Designing a minibinder against an MmcQ/YjbR family DNA-binding protein

The target is an MmcQ/YjbR family DNA-binding protein from Alphaproteobacteria, and the sequence used here may be only one domain of it. The binder is a 67-residue minibinder with three helices.

Target sequence: MKQETNEHIRALALSFDGVSEVDHWGRPAFRTKKRMFAVMRPDGLWLYLPDERKEFLFEADPKAFVKYLWGKHPELLVQPERVSKKELAALLQEAYDAARPSLKTGPAPRTSVAKRQG

Starting binder sequence: GEEEEEEDEDESPVEIEARMYQRAKRRVLRLLRANGLTDVSPAAILALTFEVLKEEYGEAVVAAIAQ

Folding the sequences together gives this model.
Amino acid sequence: MKQETNEHIRALALSFDGVSEVDHWGRPAFRTKKRMFAVMRPDGLWLYLPDERKEFLFEADPKAFVKYLWGKHPELLVQPERVSKKELAALLQEAYDAARPSLKTGPAPRTSVAKRQG
Amino acid sequence: GEEEEEEDEDESPVEIEARMYQRAKRRVLRLLRANGLTDVSPAAILALTFEVLKEEYGEAVVAAIAQ
């Protein structure tokens, strides 16, 4: 991945409240107190998103949203060069929102249309 | 920090990988500190961490995760 794209992703992730950068298998990764939500892998940007959201993205653009099989659960690898910077920022925000500690449960998303979490 | 909730395991594969890696890395850092080696490069720490991971889980598992 491009150096400037990596720096952009890092700056965005660290701008979120309560985020720390950690080393994940030699790769920069970002987590909240609750969980990891982004890993900058050589083969793409891993993001923590609800299963229904990942399925939508895989179908919407399989070149930009690559499926990585980890055991029985497909994981999402975003290809940063195939999405706009605005889309990348929105996806990173979405992953952070899904991963942040919550004092209340948000509305459950409907699978096929929403940014909601199941 | 890197050690907040490693004991609360979700089914997420990434959280499993994180626990494996951080435990191995902590073991390396403890060994380096115990031997007075405080000026070890990040690349050397990474290499040692991968050696610990290979010892514990086998090369095939480590290679699959590290891709």
């Amino acid at each position: 991945m491009k150096q400037e794209t990596n720096e952009h992703i890092r700056a965005l992730a660290l701008s979120f409240d309560g985020v720390s950068e950690v080393d994940h298998w030699g790769r920069p990764a970002f987590r909240t107190k609750k969980r990891m939500f982004a890993v900058m892998r050589p083969d793409g940007l891993w993001l923590y998103l609800p299963d229904e959201r990942k399925e939508f993205l895989f179908e919407a653009d399989p070149k930009a949203f690559v499926k990585y099989l980890w055991g029985k659960h497909p994981e999402l690898l975003v290809q940063p060069e195939r999405v706009s910077k605005k889309e990348l920022a929105a996806l990173l925000q979405e992953a952070y929102d899904a991963a942040r500690p919550s004092l209340k449960t948000g509305p459950a998303p409907r699978t096929s249309v929403a940014k909601r979490q199941g | 920090g890197e050690e907040e909730e490693e004991e609360d395991e979700d089914e997420s594969p990434v959280e499993i990988e994180a626990r494996m890696y951080q435990r191995a890395k902590r073991r390396v850092l403890r060994l380096l500190r115990a031997n007075g080696l405080t000026d070890v490069s990040p690349a050397a720490i990474l290499a040692l961490t991968f050696e610990v991971l290979k010892e514990e889980y086998g090369e095939a598992v480590v290679a699959a995760i590290a891709q």

The site on the target mixes aromatic and charged residues. W25, W46, W70 and Y68 offer broad aromatic surfaces, with M36 adding a greasy patch. Around them sit the acids D23 and E75 and the bases R27 and R35. In the starting design, helix 1 of the binder did most of the work: V14 lay against M36 and W46, E15 faced R35, E17 reached H24, W25 and W70, and Y21 and K25 met D23. L46, F50 and L53 on helix 2, with I65 and A66 on helix 3, covered G26, W25 and R27.

Each mutant below changed the best design so far, and a change was kept only if the new design ranked higher. All structures and outcomes here were computed; nobody has tested them at the bench.

1. The first mutant combined E4Y, E17T and A66R, and following these mutations the target was predicted to be bound far worse than by the best design so far, so none was kept. E4, in the binder's N-terminal loop, had made no steady contact. E17 had hydrogen-bonded to the target's H24 and W70, and A66 had used its backbone to bond R27. The model found no settled pose for the mutant. One possible reason is that threonine is too short to replace E17's reach, but the three changes were not separated.

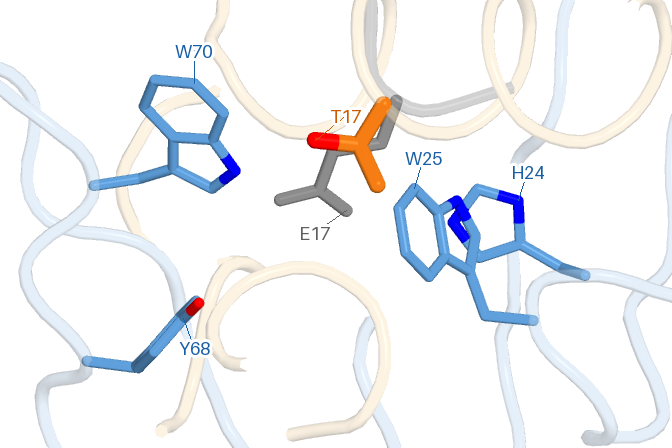
E17T, with the old side chain in gray, the new one in orange and target residues H24, W25, Y68 and W70 in blue, laid onto the earlier design's pose. Dashes in these pictures mark polar contacts in a single prediction; some don't hold up in repeat predictions, and the text doesn't count them.

2. Mutant V14E, a single change on helix 1; the target binding was predicted to be strongly diminished, and V14 stayed. The valine had rested against the target's M36 and W46. With glutamate there, the model gave no reliable placement of the binder. A likely reason is that a negative charge is a poor substitute for a greasy side chain against a greasy surface.

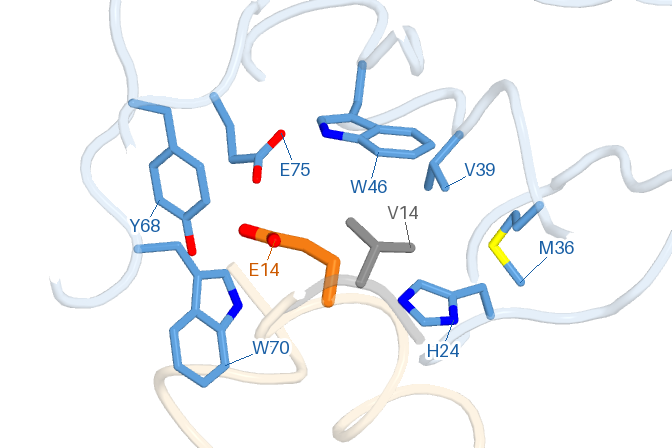
V14E beside target residues H24, M36, V39, W46, Y68, W70 and E75, laid onto the earlier design's pose.

3. What the V14E, Y21W and A64L variant did to binding, relative to the best design so far, was predicted to be a large reduction, and it was dropped. V14E was the same charge-for-grease swap as before. Y21, further along helix 1, had hydrogen-bonded to the target's D23 and packed against D23, H24 and W25. A64 on helix 3 had only grazed Y68. No trustworthy pose emerged. V14E had already failed alone in the predictions, so it probably contributed, while the effects of Y21W and A64L remain unknown.

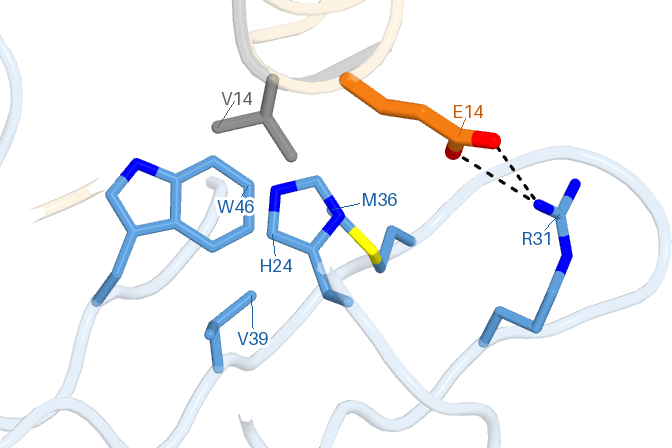
V14E in the triple mutant, with target residues H24, R31, M36, V39 and W46.

4. The E15D, F50K and A66E substitutions together were predicted to reduce affinity for the target, and the best design so far was unchanged. On helix 1, D15 formed a salt bridge with the target's R35 and kept the hydrogen bond to the backbone of M36. On helix 2, F50 had packed on W25, which K50 hardly met. On helix 3, E66 packed on W25 but lost the backbone bond to R27. S12 and A64 gained contacts with Y48 and Y68. The loss of an aromatic partner for W25 may have outweighed these gains, though the mutations came together.

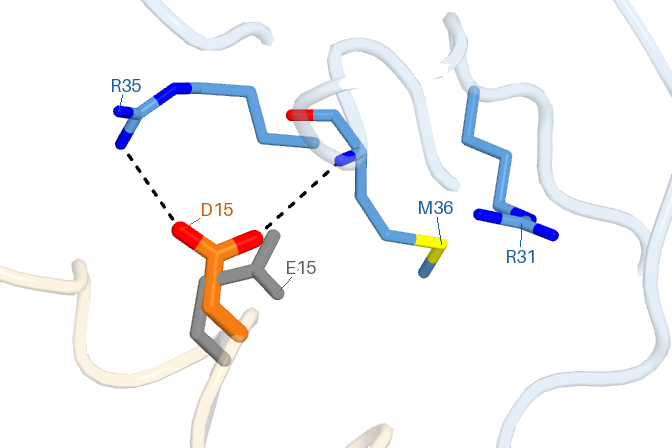
E15D with target residues R31, R35 and M36.

5. Following E15P, made alone, the target was predicted to be bound far worse than by the best design so far, so E15 was retained. That glutamate on helix 1 had lain along the target's R35 and hydrogen-bonded to the backbone of M36. Proline has no charge to offer the arginine and no side-chain group to make that hydrogen bond, which may be why the model could no longer place the binder with confidence.

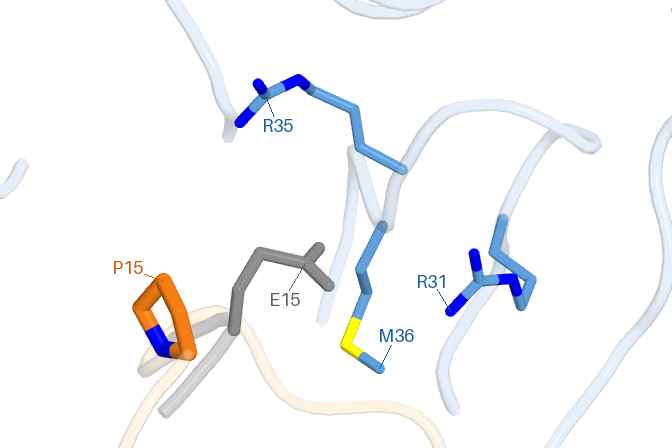
E15P beside target residues R31, R35 and M36, laid onto the earlier design's pose.

6. Mutant E4D, E15D and L46W; the target binding was predicted to be diminished, and the changes were discarded. D4 still touched nothing steadily, and D15 formed a salt bridge with R35 but lost the bond to the backbone of M36. On helix 2, L46 had packed on the target's G26, whereas W46 of the binder only brushed D23. Nearby, Y21 lost its packing on H24, and both Q22 and K25 lost their bonds to D23. A plausible reading is that the bulky tryptophan disturbed this corner, but the trial does not isolate it.

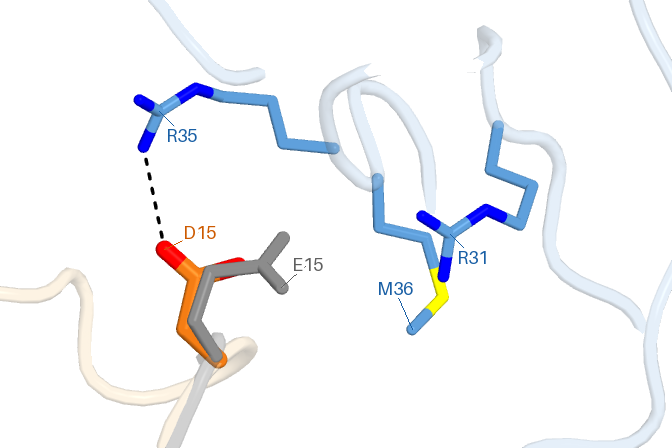
E15D in the second combination that carried it, with target residues R31, R35 and M36.

7. What the E15M variant did to binding, relative to the best design so far, was predicted to be a reduction, so the glutamate stayed. M15 packed on the target's R35, M36 and W46, and S12, P13 and V14 all picked up contacts with E75. The mutant therefore gained contacts and still ranked lower. The likeliest cost is the lost negative charge opposite R35, along with the hydrogen bond to the backbone of M36.

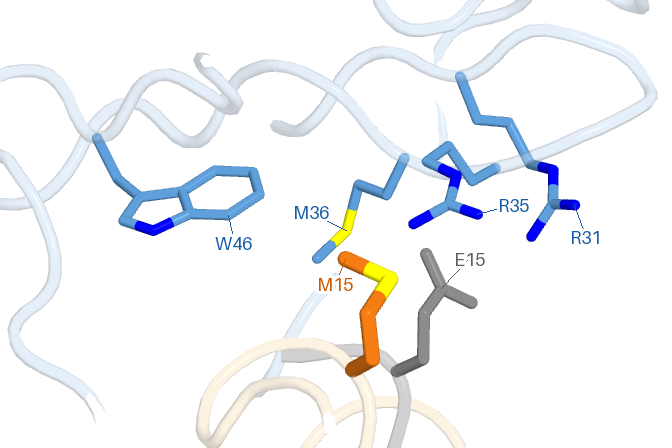
E15M with target residues R31, R35, M36 and W46.

8. The E17R, L53K and Q67N substitutions were predicted to reduce affinity for the target greatly, and none was carried forward. E17 had bonded H24 and W70 from helix 1, L53 on helix 2 had packed on W25, and Q67 at the C-terminal end had only skimmed R27, R41 and D43. The model offered no dependable pose. Lysine is a poor match for a greasy contact with tryptophan, which may have mattered, but the blame cannot be divided.

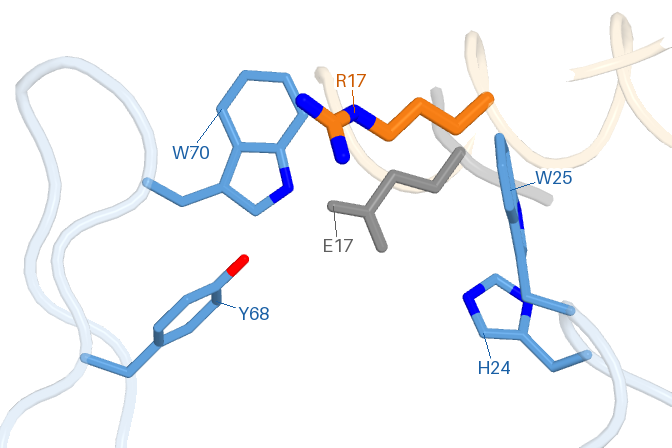
E17R beside target residues H24, W25, Y68 and W70, laid onto the earlier design's pose.

9. Following G1P, E4T and Y21L, the target was predicted to be bound far worse than by the best design so far, which therefore stood. G1 and E4 sat in the N-terminal loop without steady contacts. Y21 was the one with a clear role, hydrogen-bonding to the target's D23 and packing on D23, H24 and W25. Leucine is greasy but cannot make that hydrogen bond, a probable factor in the loss of a confident pose.

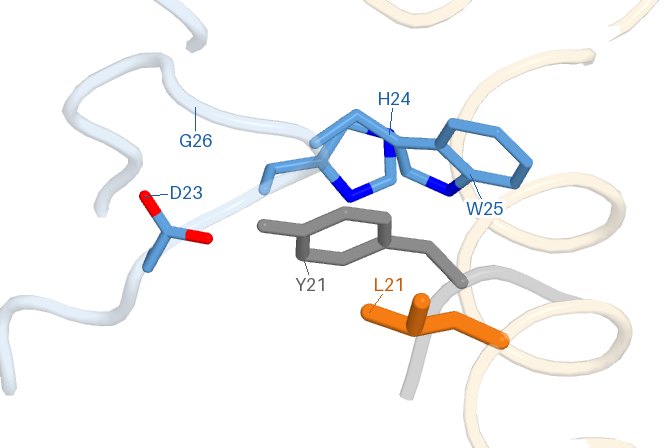
Y21L with target residues D23, H24, W25 and G26.

10. Mutant E5Q, L46R and L53K; the target binding was predicted to be strongly diminished, and the mutant was set aside. E5, in the loop, had touched nothing steadily. L46 and L53, both on helix 2, had packed on the target's G26 and W25. Two greasy residues became positively charged ones, and the model lost its grip on how the binder sits. Charge in place of greasy packing is the simplest explanation, without saying which position mattered more.

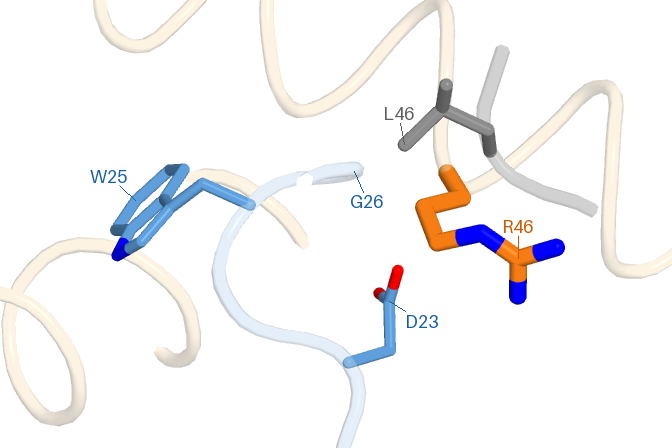
L46R with target residues D23, W25 and G26.

11. What the V14K, L46V and F50W variant did to binding, relative to the best design so far, was predicted to be a large reduction, and all three mutations were dropped. V14 had packed on M36 and W46, L46 on G26, and F50 on W25. The mutant had no convincing pose. Lysine, like the glutamate tried earlier, puts a charge where V14 met a greasy surface, so it is a reasonable suspect. L46V and F50W kept greasy side chains, and their own effects are unresolved.

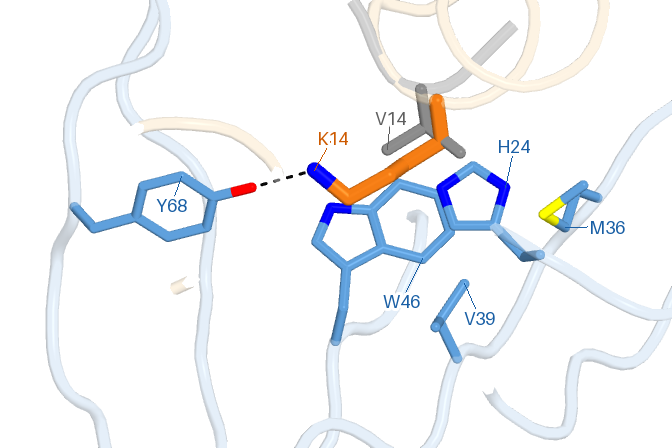
V14K with target residues H24, M36, V39, W46 and Y68.

12. The E2L, E17D and A66G substitutions were predicted to reduce affinity for the target greatly, so the best design so far was kept. E2 had made no steady contact in its loop. E17 had bonded H24 and W70, and A66 had bonded R27 through its backbone. Again the binder could not be placed confidently. Aspartate keeps the charge of E17 but is shorter, so it may not have reached the same partners; the other two changes cloud that reading.

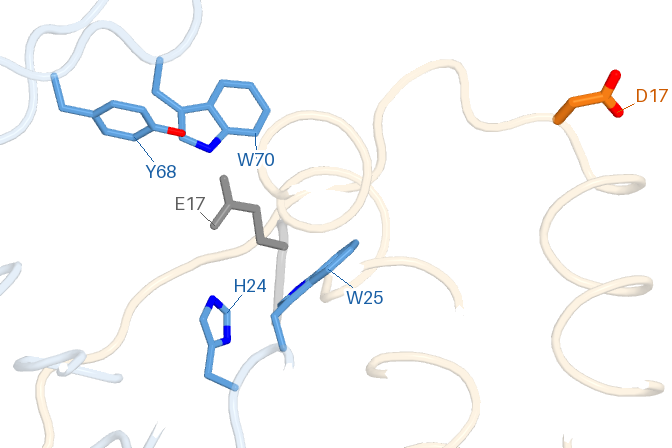
E17D beside target residues H24, W25, Y68 and W70, laid onto the earlier design's pose.

13. Following E17Q, made alone, the target was predicted to be bound better than by the best design so far, and this mutant took its place. Q17 kept the backbone hydrogen bond to the target's W25 but lost the bonds to H24 and W70 and the packing on W25 and W70. Those contacts do not explain the gain. One possibility is that glutamine, nearly the same size but uncharged, sits more easily among the aromatic residues.

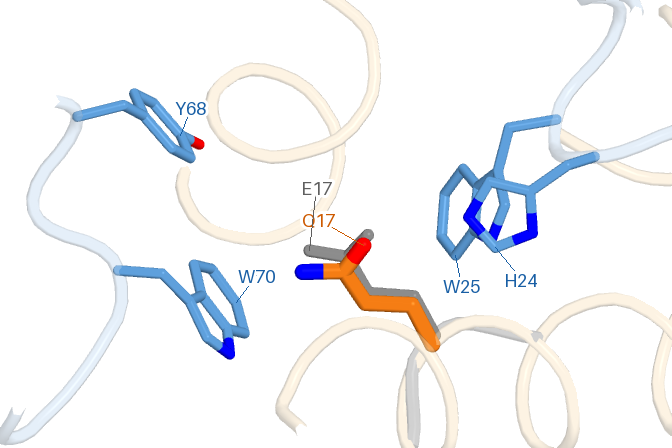
E17Q with target residues H24, W25, Y68 and W70.

14. Mutant P13E, K25R and A66D, built on the Q17 design; the target binding was predicted to be diminished, and the mutations were not kept. At the start of helix 1, E13 packed on and hydrogen-bonded to the target's W70, but lay close to E75. R25 preserved the salt bridge with D23, and D66 added one with R27 while keeping its backbone bond. Two negative charges near each other, E13 and E75, are the likeliest drawback, though this was not tested alone.

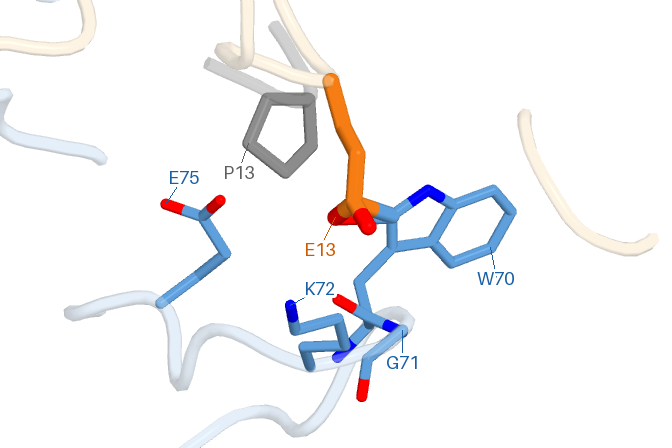
P13E with target residues W70, G71, K72 and E75.

15. What the P13G, A18G and A66L variant did to binding, relative to the best design so far, was predicted to be an improvement, and all three mutations were carried forward. P13 had packed on W70; G13 instead bonded E75 through its backbone. G18, on helix 1, still made only slight contact. On helix 3, L66 packed on W25 and kept the backbone bond to R27. V14 moved from M36 to Y68 and E75, while E15 gained a salt bridge with R35 and lost its bond to the backbone of M36. The added greasy packing on W25 may have helped, but the three were never separated.

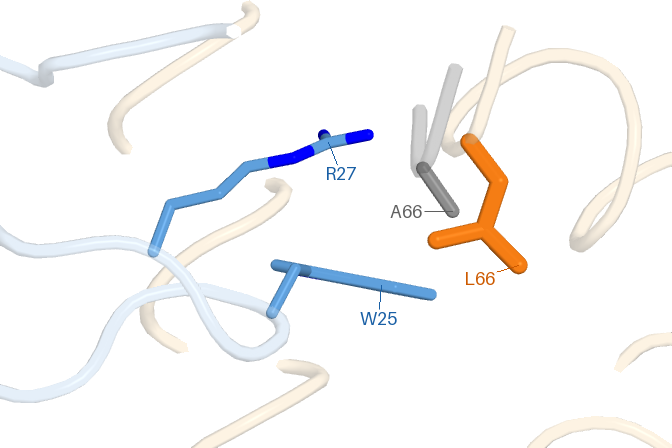
A66L with target residues W25 and R27.

16. The V14P substitution, made alone on this new best design, was predicted to reduce affinity for the target, so valine remained. V14 had packed on W46, Y68 and E75. P14 still met W46 and E75 but no longer Y68. That lost aromatic contact is a modest, plausible reason for the lower ranking.

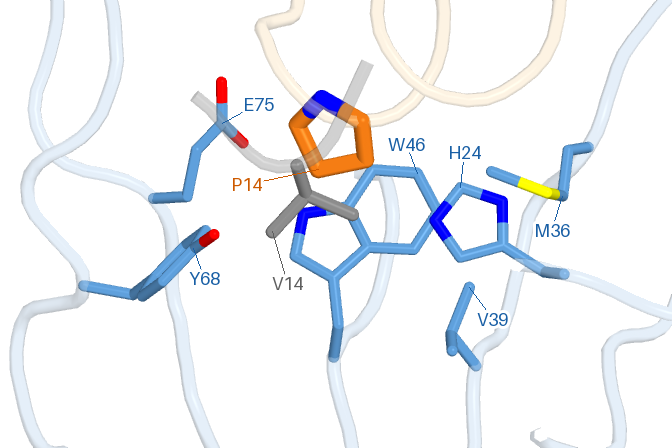
V14P with target residues H24, M36, V39, W46, Y68 and E75.

17. Following S12L, V14W and F50T, the target was predicted to be bound far worse than by the best design so far, and the mutant was rejected. L12, in the loop before helix 1, packed on Y48, and W14 spread over M36, F37, W46, L47 and Y48. Q17 also gained contacts with H24 and W46. On helix 2, however, T50 lost the packing that F50 had made on W25. The small, more polar threonine may have left that tryptophan poorly covered, but the combination hides each mutation's share.

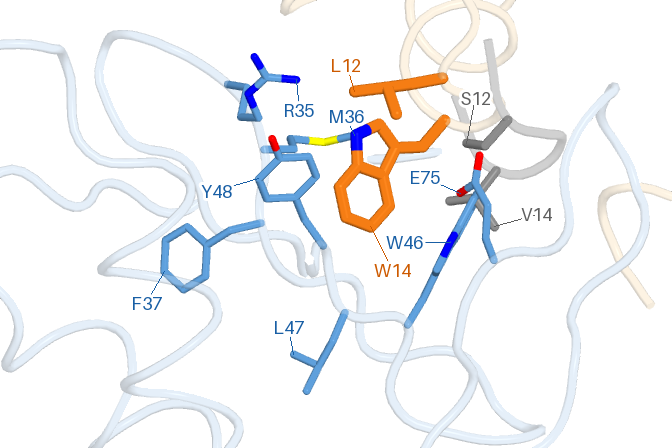
V14W and S12L with target residues R35, M36, F37, W46, L47, Y48 and E75.

18. Mutant V62L, a single change on helix 3; the target binding was predicted to be diminished, and V62 stayed. The valine had only skimmed the target's W25, while L62 packed on it, and I65 gained a backbone hydrogen bond to Y68. Both changes look favorable on paper, so the contacts do not explain the lower ranking.

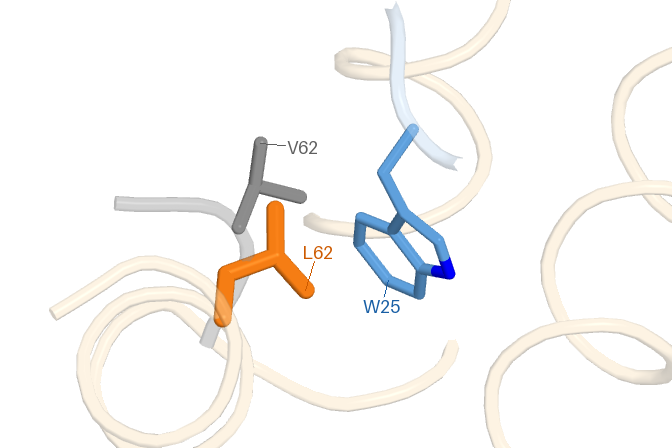
V62L with target residue W25.

The best design overall was therefore the one carrying E17Q, P13G, A18G and A66L, and it was predicted to bind far better than the start.

Final binder sequence: GEEEEEEDEDESGVEIQGRMYQRAKRRVLRLLRANGLTDVSPAAILALTFEVLKEEYGEAVVAAILQ

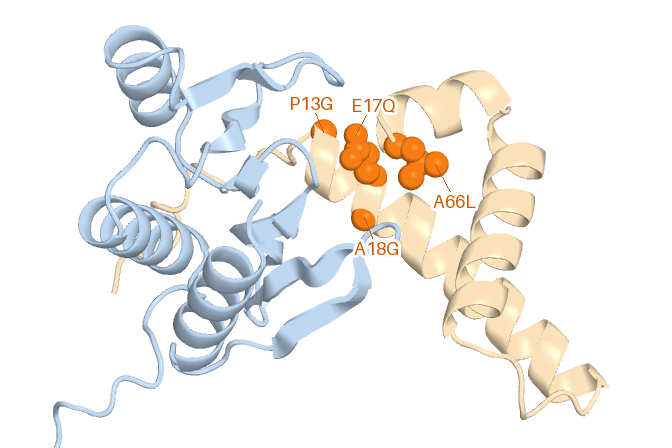
The whole final complex, with the target in pale blue, the binder in pale orange and the side chains that differ from the start as orange spheres.

What this target wants from a binder, as far as the predictions go, is greasy cover for its tryptophans, with charges only where they meet a partner. In the final model, M20, F50, L53, I65 and L66 of the binder surround the target's W25. Every mutant that put lysine at position 50 or 53, or threonine at 50, ranked lower, always alongside other changes. The predictions favor leucine at 66, though it arrived with two glycines.

Position 14 favors a small, greasy valine. Glutamate and proline each ranked lower alone, and lysine and tryptophan did so in combinations, so extra size or contact did not rescue it. Position 15 favors glutamate, facing R35: methionine and proline lost ground alone, and aspartate did so twice in company, even with a salt bridge to R35.

Position 17 favors glutamine, the clearest single gain. Threonine, arginine and aspartate there all ranked lower, but only in combinations. Y21, Q22 and K25 hold D23 through hydrogen bonds and a salt bridge. Replacing Y21 never helped, though it was never changed alone, and arginine at 25 kept the salt bridge in a mutant that still ranked lower.

What to avoid, by these predictions, is a charge set against the greasy patch near V14, and probably an acid at position 13 near E75. More contacts are not a goal in themselves: E15M and V62L both gained some and ranked lower, while E17Q lost some and ranked higher.